Designing a minibinder against a Neoptera flavoprotein domain

The target is the DNA/pantothenate metabolism flavoprotein C-terminal domain-containing protein from Neoptera.

Target sequence: MPSTWEEFYAENPPPSDLDKNKQRVQEFCQKQLEHGSHIVLVTSGGTTVPLEHLTVRFVDNFSAGTRGASSAEYFLNSGYAVIFMHRIKSIEPFVRHVMGSKFLDMLQVSSSSNGSPTISVKPSEVDNLLPILSKYKAAQESQKLLQVGFTTLSDYLWLLRAICECLSAFGSRAMLYLAAAVSDFYVPAEQMPTHKIQSQDGVPTIHLELVPKILQPLVSLWVPSAYVVSFKLETDENILIKKARSALNTYKHKIVIGNLLQSRRNRVVFVTTHDESEARLTHSQEQQGLEIEELIVAHLKREHEKFISGTN

Starting binder: GDKLIIKILSKNQSLVTLIEESGVTEQLVERADSPDPDIVRFEILVRSKENLDFYILDLPLSDFPGN

This is the structural model for those sequences.
């Protein structure tokens, strides 16, 4: 018999830091409720599936986390409180603009009048860095951004439920923006070998089971009043729209954002049970450095406001 | 029923036979470059009824004795 979502939580142990992270989320949510804020959970990056207890071997559902990190910035700019639930070491809001040695290259070392070294930003880089730093500091000072990390699929599923439980108090003012690349297959804890994967005739063979469809209890039980957004990726637009529509009919959430693999940085399709529309960057907008996530968030803000008012 | 089985024929093979248990309609497996010389990396594209997924599988070179 395939595992139910309830069996997943009964049979797979929670991450050791779950209670600590749930408390952080609860405190964040209480503060935002007092302010009357709209809130969004942004999931970002890809999950990994350990193939053994010693965690030497993994299968990653790869995502750099660009969609989620960029969207989190635009949600903050639009007045949302943001819970950014991300794969550890994936792309993060604000710092994504200065990754790698780029940040060090913006700095210079100089001597003060007393001969002590000082570190400052190169004058030529101030205009590039100041907007980023100002927005980062504003988000910290307003306390509208909370970052919580995951690594494995199991950690993701446990953390997702815990956060949803905290979000239920927001009712329709909560949005879930489920942009993470979540594995469809995993090794259940009770089936996981203690040592390396068994080989037959010197050939590694890996057995994975289907992950339970947690979007069903998420929409129906955990956050039944929230505005839930899911994502689909495909290579053919007709297949994309068909799968998106099918998911809406199955899970009863509000919208699916569809990406075609070749164009996902400059175009998305919005699919609801009743219609389809798109957002596309113009050539001029691309040259100006605008991101598709700005258009996505603007669209979702309008739709979320209609949803809250009961006009959806 | 709803299982995915990945069989890696050798560290140098770009082809993997997947035994479809349900819902998988297309798959492509390729050997990829790894930044770690002791790791063998495969890139795996899986299309199912619900999703198109891209997986990265890293295995230690020691899993492939005699290769």
């Amino acid at each position: 018999m395939p595992s139910t979502w309830e069996e997943f939580y009964a049979e797979n142990p929670p991450p050791s830091d779950l209670d600590k992270n749930k408390q952080r989320v609860q405190e964040f949510c209480q503060k935002q409720l007092e302010h009357g804020s709209h809130i969004v959970l942004v999931t970002s990056g890809g999950t990994t599936v350990p193939l053994e207890h010693l965690t030497v071997r993994f299968v990653d559902n790869f995502s750099a986390g660009t969609r989620g990190a960029s969207s989190a910035e635009y949600f903050l700019n639009s007045g949302y409180a943001v819970i950014f639930m991300h794969r550890i070491k994936s792309i993060e809001p604000f710092v994504r603009h200065v990754m790698g040695s780029k940040f060090l290259d913006m700095l210079q070392v100089s001597s003060s009048s007393n001969g002590s070294p000082t570190i400052s930003v190169k004058p030529s880089e101030v205009d590039n860095l100041l907007p980023i730093l100002s927005k980062y500091k504003a988000a910290q000072e307003s306390q509208k951004l909370l970052q919580v990390g995951f690594t494995t699929l199991s950690d993701y599923l446990w953390l997702l439920r815990a956060i949803c439980e905290c979000l239920s108090a927001f009712g329709s003012r909560a949005m879930l923006y489920l942009a993470a690349a979540v594995s469809d297959f995993y090794v259940p804890a009770e089936q996981m070998p203690t040592h390396k994967i068994q080989s037959q005739d010197g050939v590694p063979t890996i057995h994975l089971e289907l992950v339970p469809k947690i979007l069903q209890p998420l929409v129906s039980l955990w956050v039944p009043s929230a505005y839930v957004v899911s994502f689909k990726l495909e290579t053919d637009e007709n297949i994309l729209i068909k799968k998106a529509r099918s998911a809406l009919n199955t899970y009863k959430h509000k919208i699916v954002i569809g990406n075609l693999l070749q164009s996902r940085r400059n175009r998305v399709v919005f699919v609801t049970t009743h219609d389809e529309s798109e957002a596309r960057l113009t050539h001029s907008q691309e040259q100006q450095g605008l991101e598709i996530e700005e258009l996505i968030v603007a669209h979702l803000k309008r739709e979320h406001e209609k949803f809250i008012s009961g006009t959806n | 029923g709803d299982k995915l089985i990945i069989k890696i024929l050798s560290k140098n093979q770009s082809l993997v036979t997947l035994i479809e248990e349900s819902g998988v309609t297309e798959q492509l497996v390729e050997r990829a470059d790894s930044p770690d010389p002791d790791i063998v990396r495969f890139e795996i594209l899986v299309r199912s009824k619900e999703n198109l997924d891209f997986y990265i599988l890293d295995l230690p070179l020691s899993d492939f004795p005699g290769n």

Every structure and binding outcome here comes from computation, not measurement.

Design 1. D58F is predicted to be tolerated, leaving the starting binder as the incumbent. The binder's Asp58 only grazes the target, whereas phenylalanine rests against target Phe58 and Asp60 and forms a backbone hydrogen bond with the former. These added contacts bring no clear computed benefit, and the substitution is not kept.

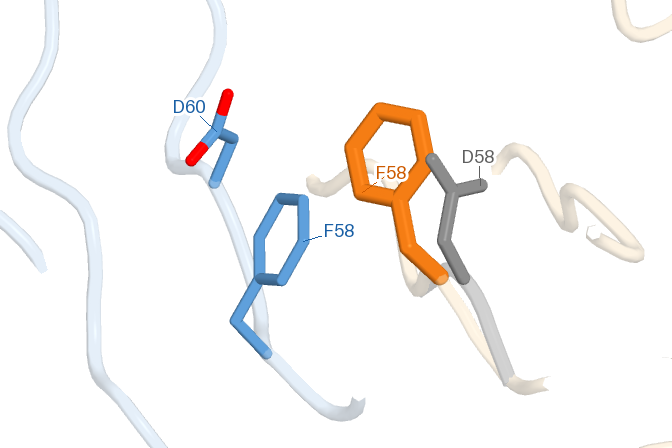
D58F beside target Phe58 and Asp60, with the old side chain in gray, the new one in orange and target residues in blue. Each close-up shows one of several predicted models, with close polar atoms joined by dashes; the text goes by what most predictions agree on, which may be fewer bonds.

Design 2. L9K, E50Q, F54N and I56E together are predicted to diminish binding sharply. No reliable complex emerges, so we reason from the incumbent, whose Phe54 and Ile56 lie against target Phe62 while its Glu50 forms a salt bridge with target Lys213. Polar side chains probably suit that aromatic surface poorly, and glutamine lacks the charge for the bridge.

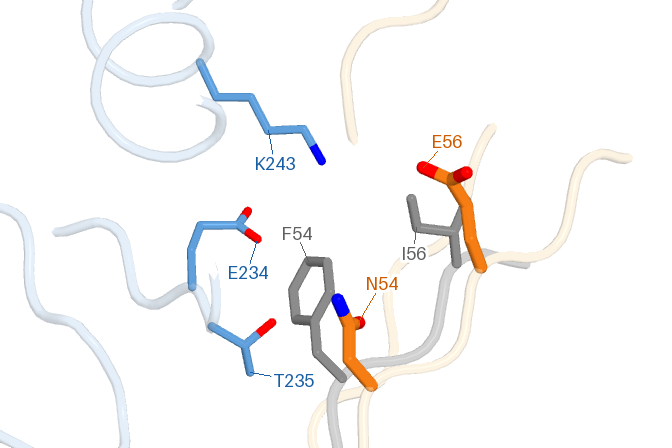
I56E and F54N, with the incumbent overlaid on the new pose and target Glu234, Thr235 and Lys243 drawn.

Design 3. With K3L, E50L, L52F and Y55F, the binder underperforms badly in silico, and its placement is uncertain. Leucine cannot reproduce binder Glu50's salt bridge or its hydrogen bond to target Tyr251. Phenylalanine lacks the hydroxyl through which binder Tyr55 bonds to the backbone of target Asp184. Either loss could matter, as could the other substitutions.

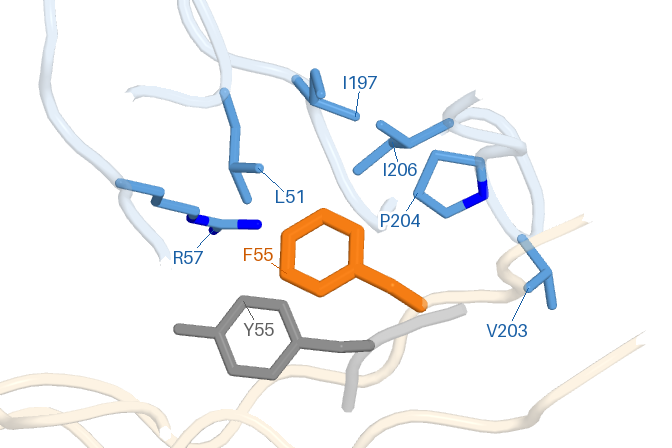
Y55F, with the incumbent overlaid on the new pose and target residues including Arg57, Pro204 and Ile206.

Design 4. The combination of V24I, R47E, K49P and F54I is predicted to be severely damaging and yields no dependable pose. The incumbent's Arg47 forms a salt bridge with target Glu234 and a hydrogen bond with target Thr235. Glutamate could turn that attraction into repulsion, and proline may distort the adjoining binder loop, though these effects cannot be separated.

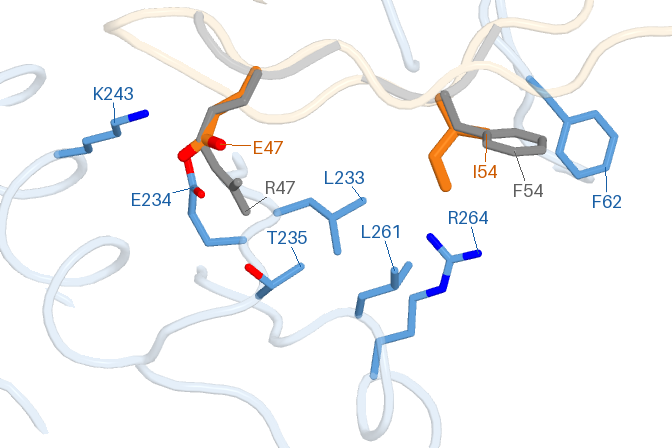
F54I and R47E among target residues including Phe62, Leu233, Glu234 and Thr235.

Design 5. S48T with F54L outperforms the starting binder in silico and becomes the incumbent. Binder Thr48 keeps the backbone hydrogen bond to target Lys243 and, being larger by a methyl group, also meets target Phe185. Binder Leu54 gives up packing against target Phe62 but preserves their backbone hydrogen bond. Either substitution could account for the gain.

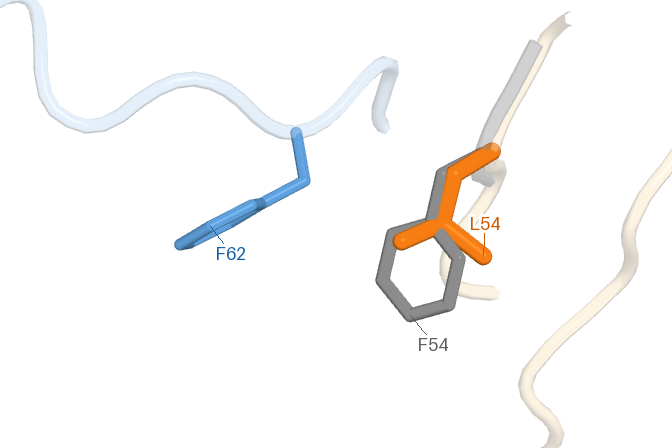
F54L next to target Phe62.

Design 6. Introducing K7E, Y55I, P60N and F64A is predicted to diminish binding greatly, with no trustworthy placement on the target. In the starting complex, binder Tyr55 sits against target Val59, Asn61 and Ser183, while binder Lys7, Pro60 and Phe64 touch target Val203, Arg57 and Pro204, respectively. Disturbing so much packing, along with the tyrosine's hydrogen bond, plausibly explains the result.

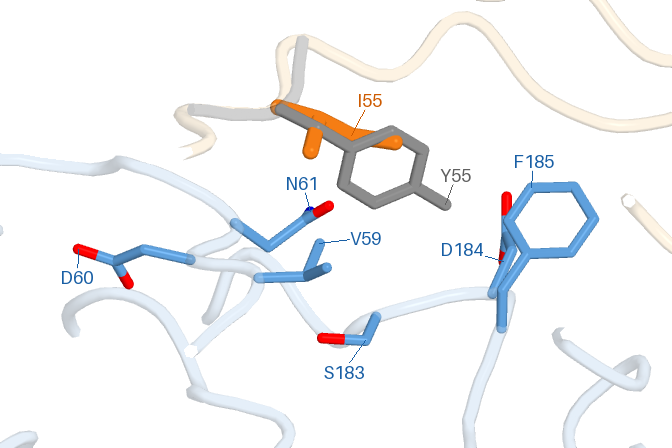
Y55I with target residues including Val59, Asn61, Ser183 and Asp184.

Design 7. A binder carrying I6Y and L59I underperforms the incumbent in silico. Its Tyr6 retains the backbone hydrogen bond to target Ile206 and reaches target Leu208, and its Asp63 gains contact with target Lys196. However, binder Ile59 loses leucine's contact with target Arg57. That loss, or an awkward fit of the larger tyrosine, may outweigh the additions.

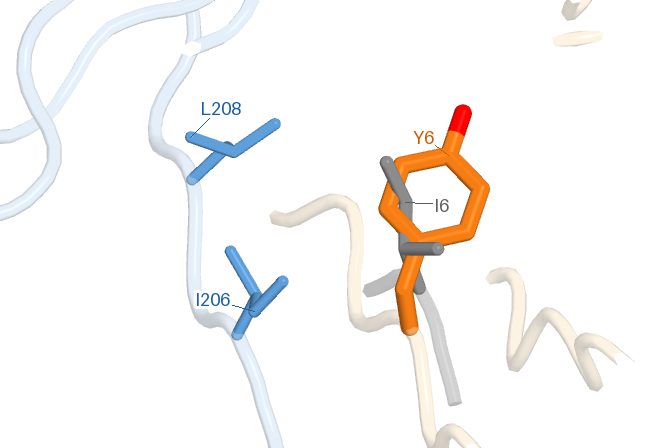
I6Y beside target Ile206 and Leu208.

Design 8. L18Y is predicted to boost binding greatly and is carried forward. Binder Leu18 has no stable contact with the target, but the longer tyrosine reaches target Phe185, suggesting favorable packing between aromatic rings. Among other shifts, binder Tyr55 now meets the same ring, while binder Pro60 leaves target Arg57. A position outside the interface can thus be recruited into it.

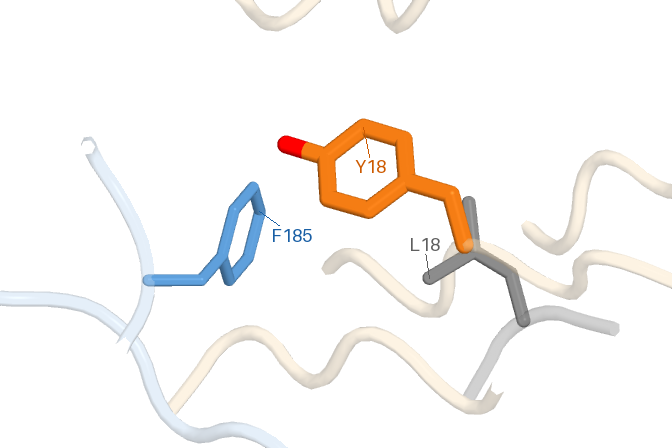
L18Y next to target Phe185.

Design 9. E43P, L45Q, D53Q and N67H are jointly predicted to be advantageous, and all pass into the incumbent. Of these binder positions, only 53 steadily touches the target. Its aspartate puts a negative charge near target Asp184. Glutamine removes that mismatch and forms hydrogen bonds with target Asn61 and the backbone of target Val182 and Asp184. This is a plausible source of the gain, although D53Q is not tested alone.

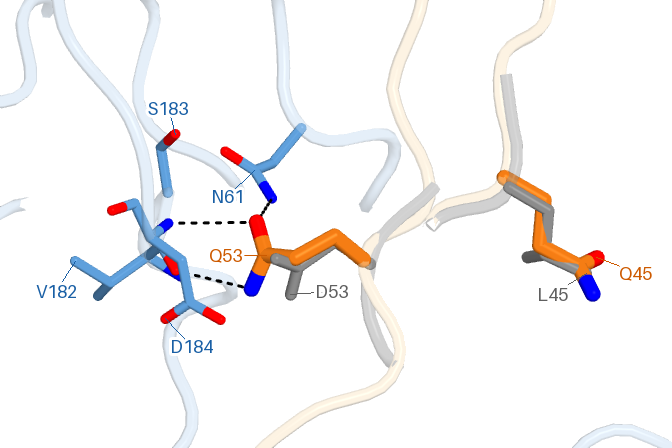
D53Q and L45Q with target Asn61, Val182, Ser183 and Asp184.

Design 10. With I5M, I6Y, I8K and L54F, the design underperforms by a wide margin in silico. Binder Lys8 brings a positive charge near target Arg57 and lacks isoleucine's backbone hydrogen bond to target Pro204. Binder Phe54 loses the backbone bond to target Phe62, and binder Tyr6 misses target Leu208. Repulsion and poorer strand pairing may both contribute.

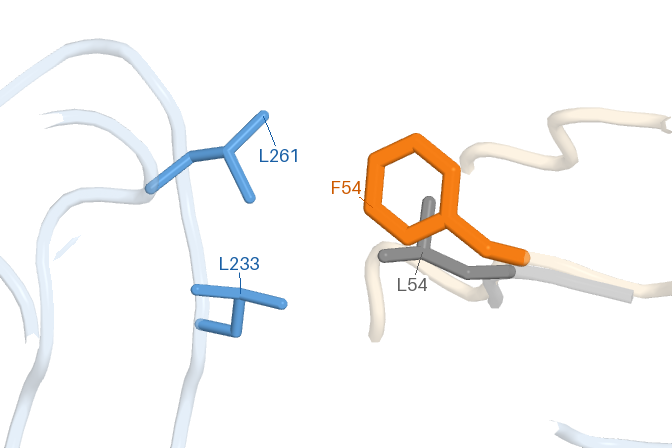
L54F beside target Leu233 and Leu261.

Design 11. D63F is predicted to be damaging. Binder Asp63 forms a salt bridge with target Arg57, which phenylalanine trades for packing against target Ile197, Ser199 and Pro204. Other contacts also slip, including that between binder Tyr18 and target Phe185. The charge pair appears more valuable here than added hydrophobic surface.

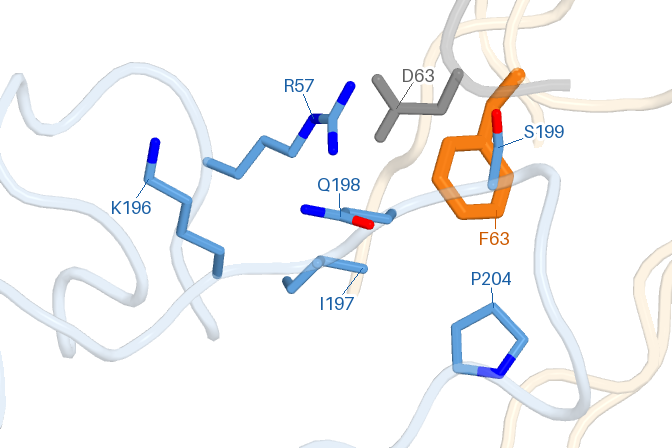
D63F among target residues including Arg57, Ile197, Ser199 and Pro204.

Design 12. L4V matches the incumbent in silico and is not adopted. Like leucine, valine nestles against target Phe185 and Leu208 and keeps the backbone hydrogen bond with the latter. Contacts shift further along the binder strand, but a smaller aliphatic side chain seems sufficient.

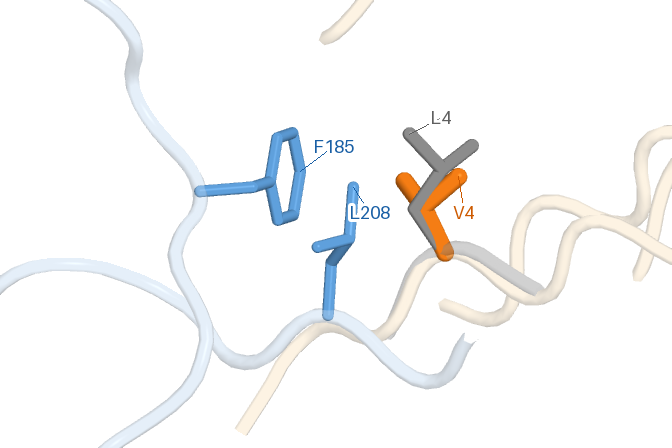
L4V with target Phe185 and Leu208.

Design 13. I6K is predicted to diminish binding drastically, leaving no convincing complex. The incumbent's Ile6 pairs with the backbone of target Ile206 and lies against both that residue and target Leu208. Placing a charge on this hydrophobic patch is probably costly, because lysine must shed water without a compensating partner.

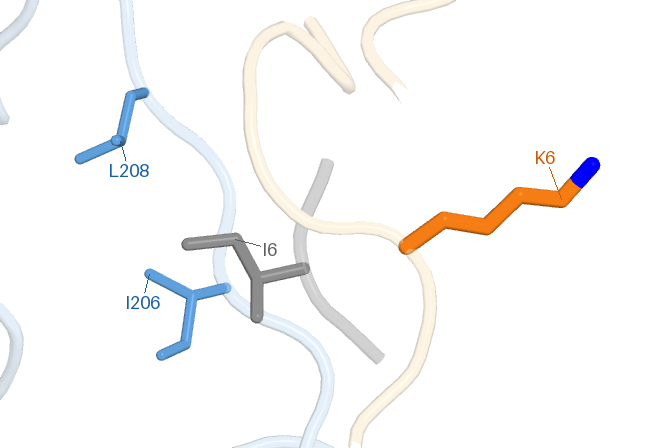
I6K with target Ile206 and Leu208.

Design 14. Together, I8M, L9I, I56F and L59W are predicted to be tolerated, and the incumbent stands. Binder Trp59 extends leucine's contact with target Arg57 to a broad patch including target Leu51, Ile197 and Ile206, while binder Phe56 still meets target Phe62. Binder Met8, however, loses the backbone bond to target Pro204. Gains and losses may cancel.

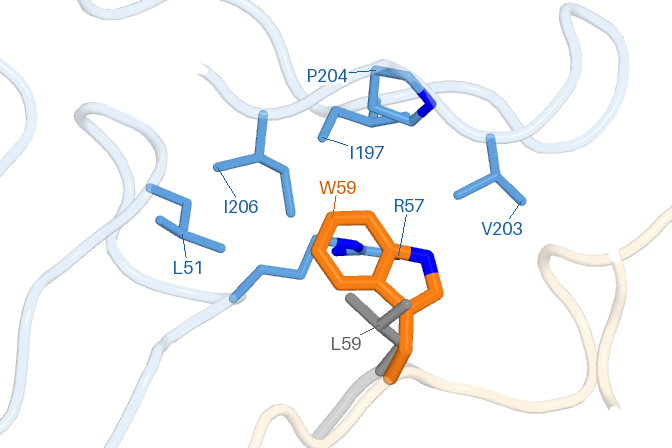
L59W among target Leu51, Arg57, Ile197, Val203, Pro204 and Ile206.

Design 15. D2L plus E50R underperforms severely in silico, with no reliable bound arrangement. The incumbent's Asp2 touches target Leu210, and its Glu50 engages target Lys213 and Tyr251. Arginine would set a positive charge against that lysine, a likely penalty, though D2L may also contribute.

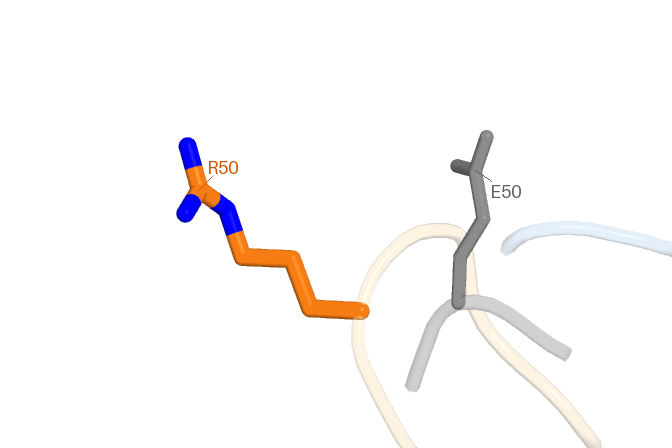
E50R, with the incumbent overlaid on the new pose.

The best binder overall is design 9, which carries L18Y, E43P, L45Q, S48T, D53Q, F54L and N67H. It far outperforms the starting binder in silico, and its interface is predicted with confidence.

Final binder: GDKLIIKILSKNQSLVTYIEESGVTEQLVERADSPDPDIVRFPIQVRTKENLQLYILDLPLSDFPGH

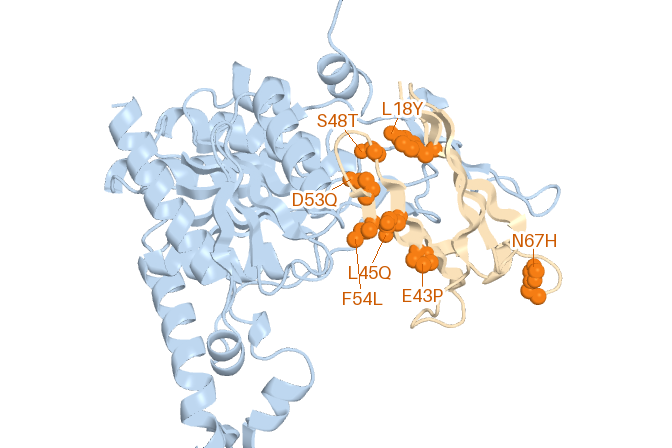
The final complex, with the target in pale blue, the binder in pale orange and side chains that differ from the start as orange spheres.

The predictions favor a binder that pairs two strands with the target: binder residues 4, 6 and 8 along target Leu208, Ile206 and Pro204, and binder residues 54 and 56 along target Phe62 and Asp60. Hydrophobic side chains suit both strands, with leucine or valine at 4, isoleucine at 6 and 8, leucine at 54, and isoleucine or perhaps phenylalanine at 56. Tyrosine at binder position 18, reaching target Phe185, gives the clearest individual gain.

Around these strands, the predictions favor matched polar partners, most directly binder Asp63 opposite target Arg57. Evidence from combined substitutions also supports binder Arg47 opposite target Glu234, binder Glu50 opposite target Lys213, and neutral hydrogen bonders (binder Thr48, Gln53 and Tyr55) around target Asp184. They argue against putting charges on the hydrophobic patches, bringing like charges together, or trading a salt bridge for extra bulk.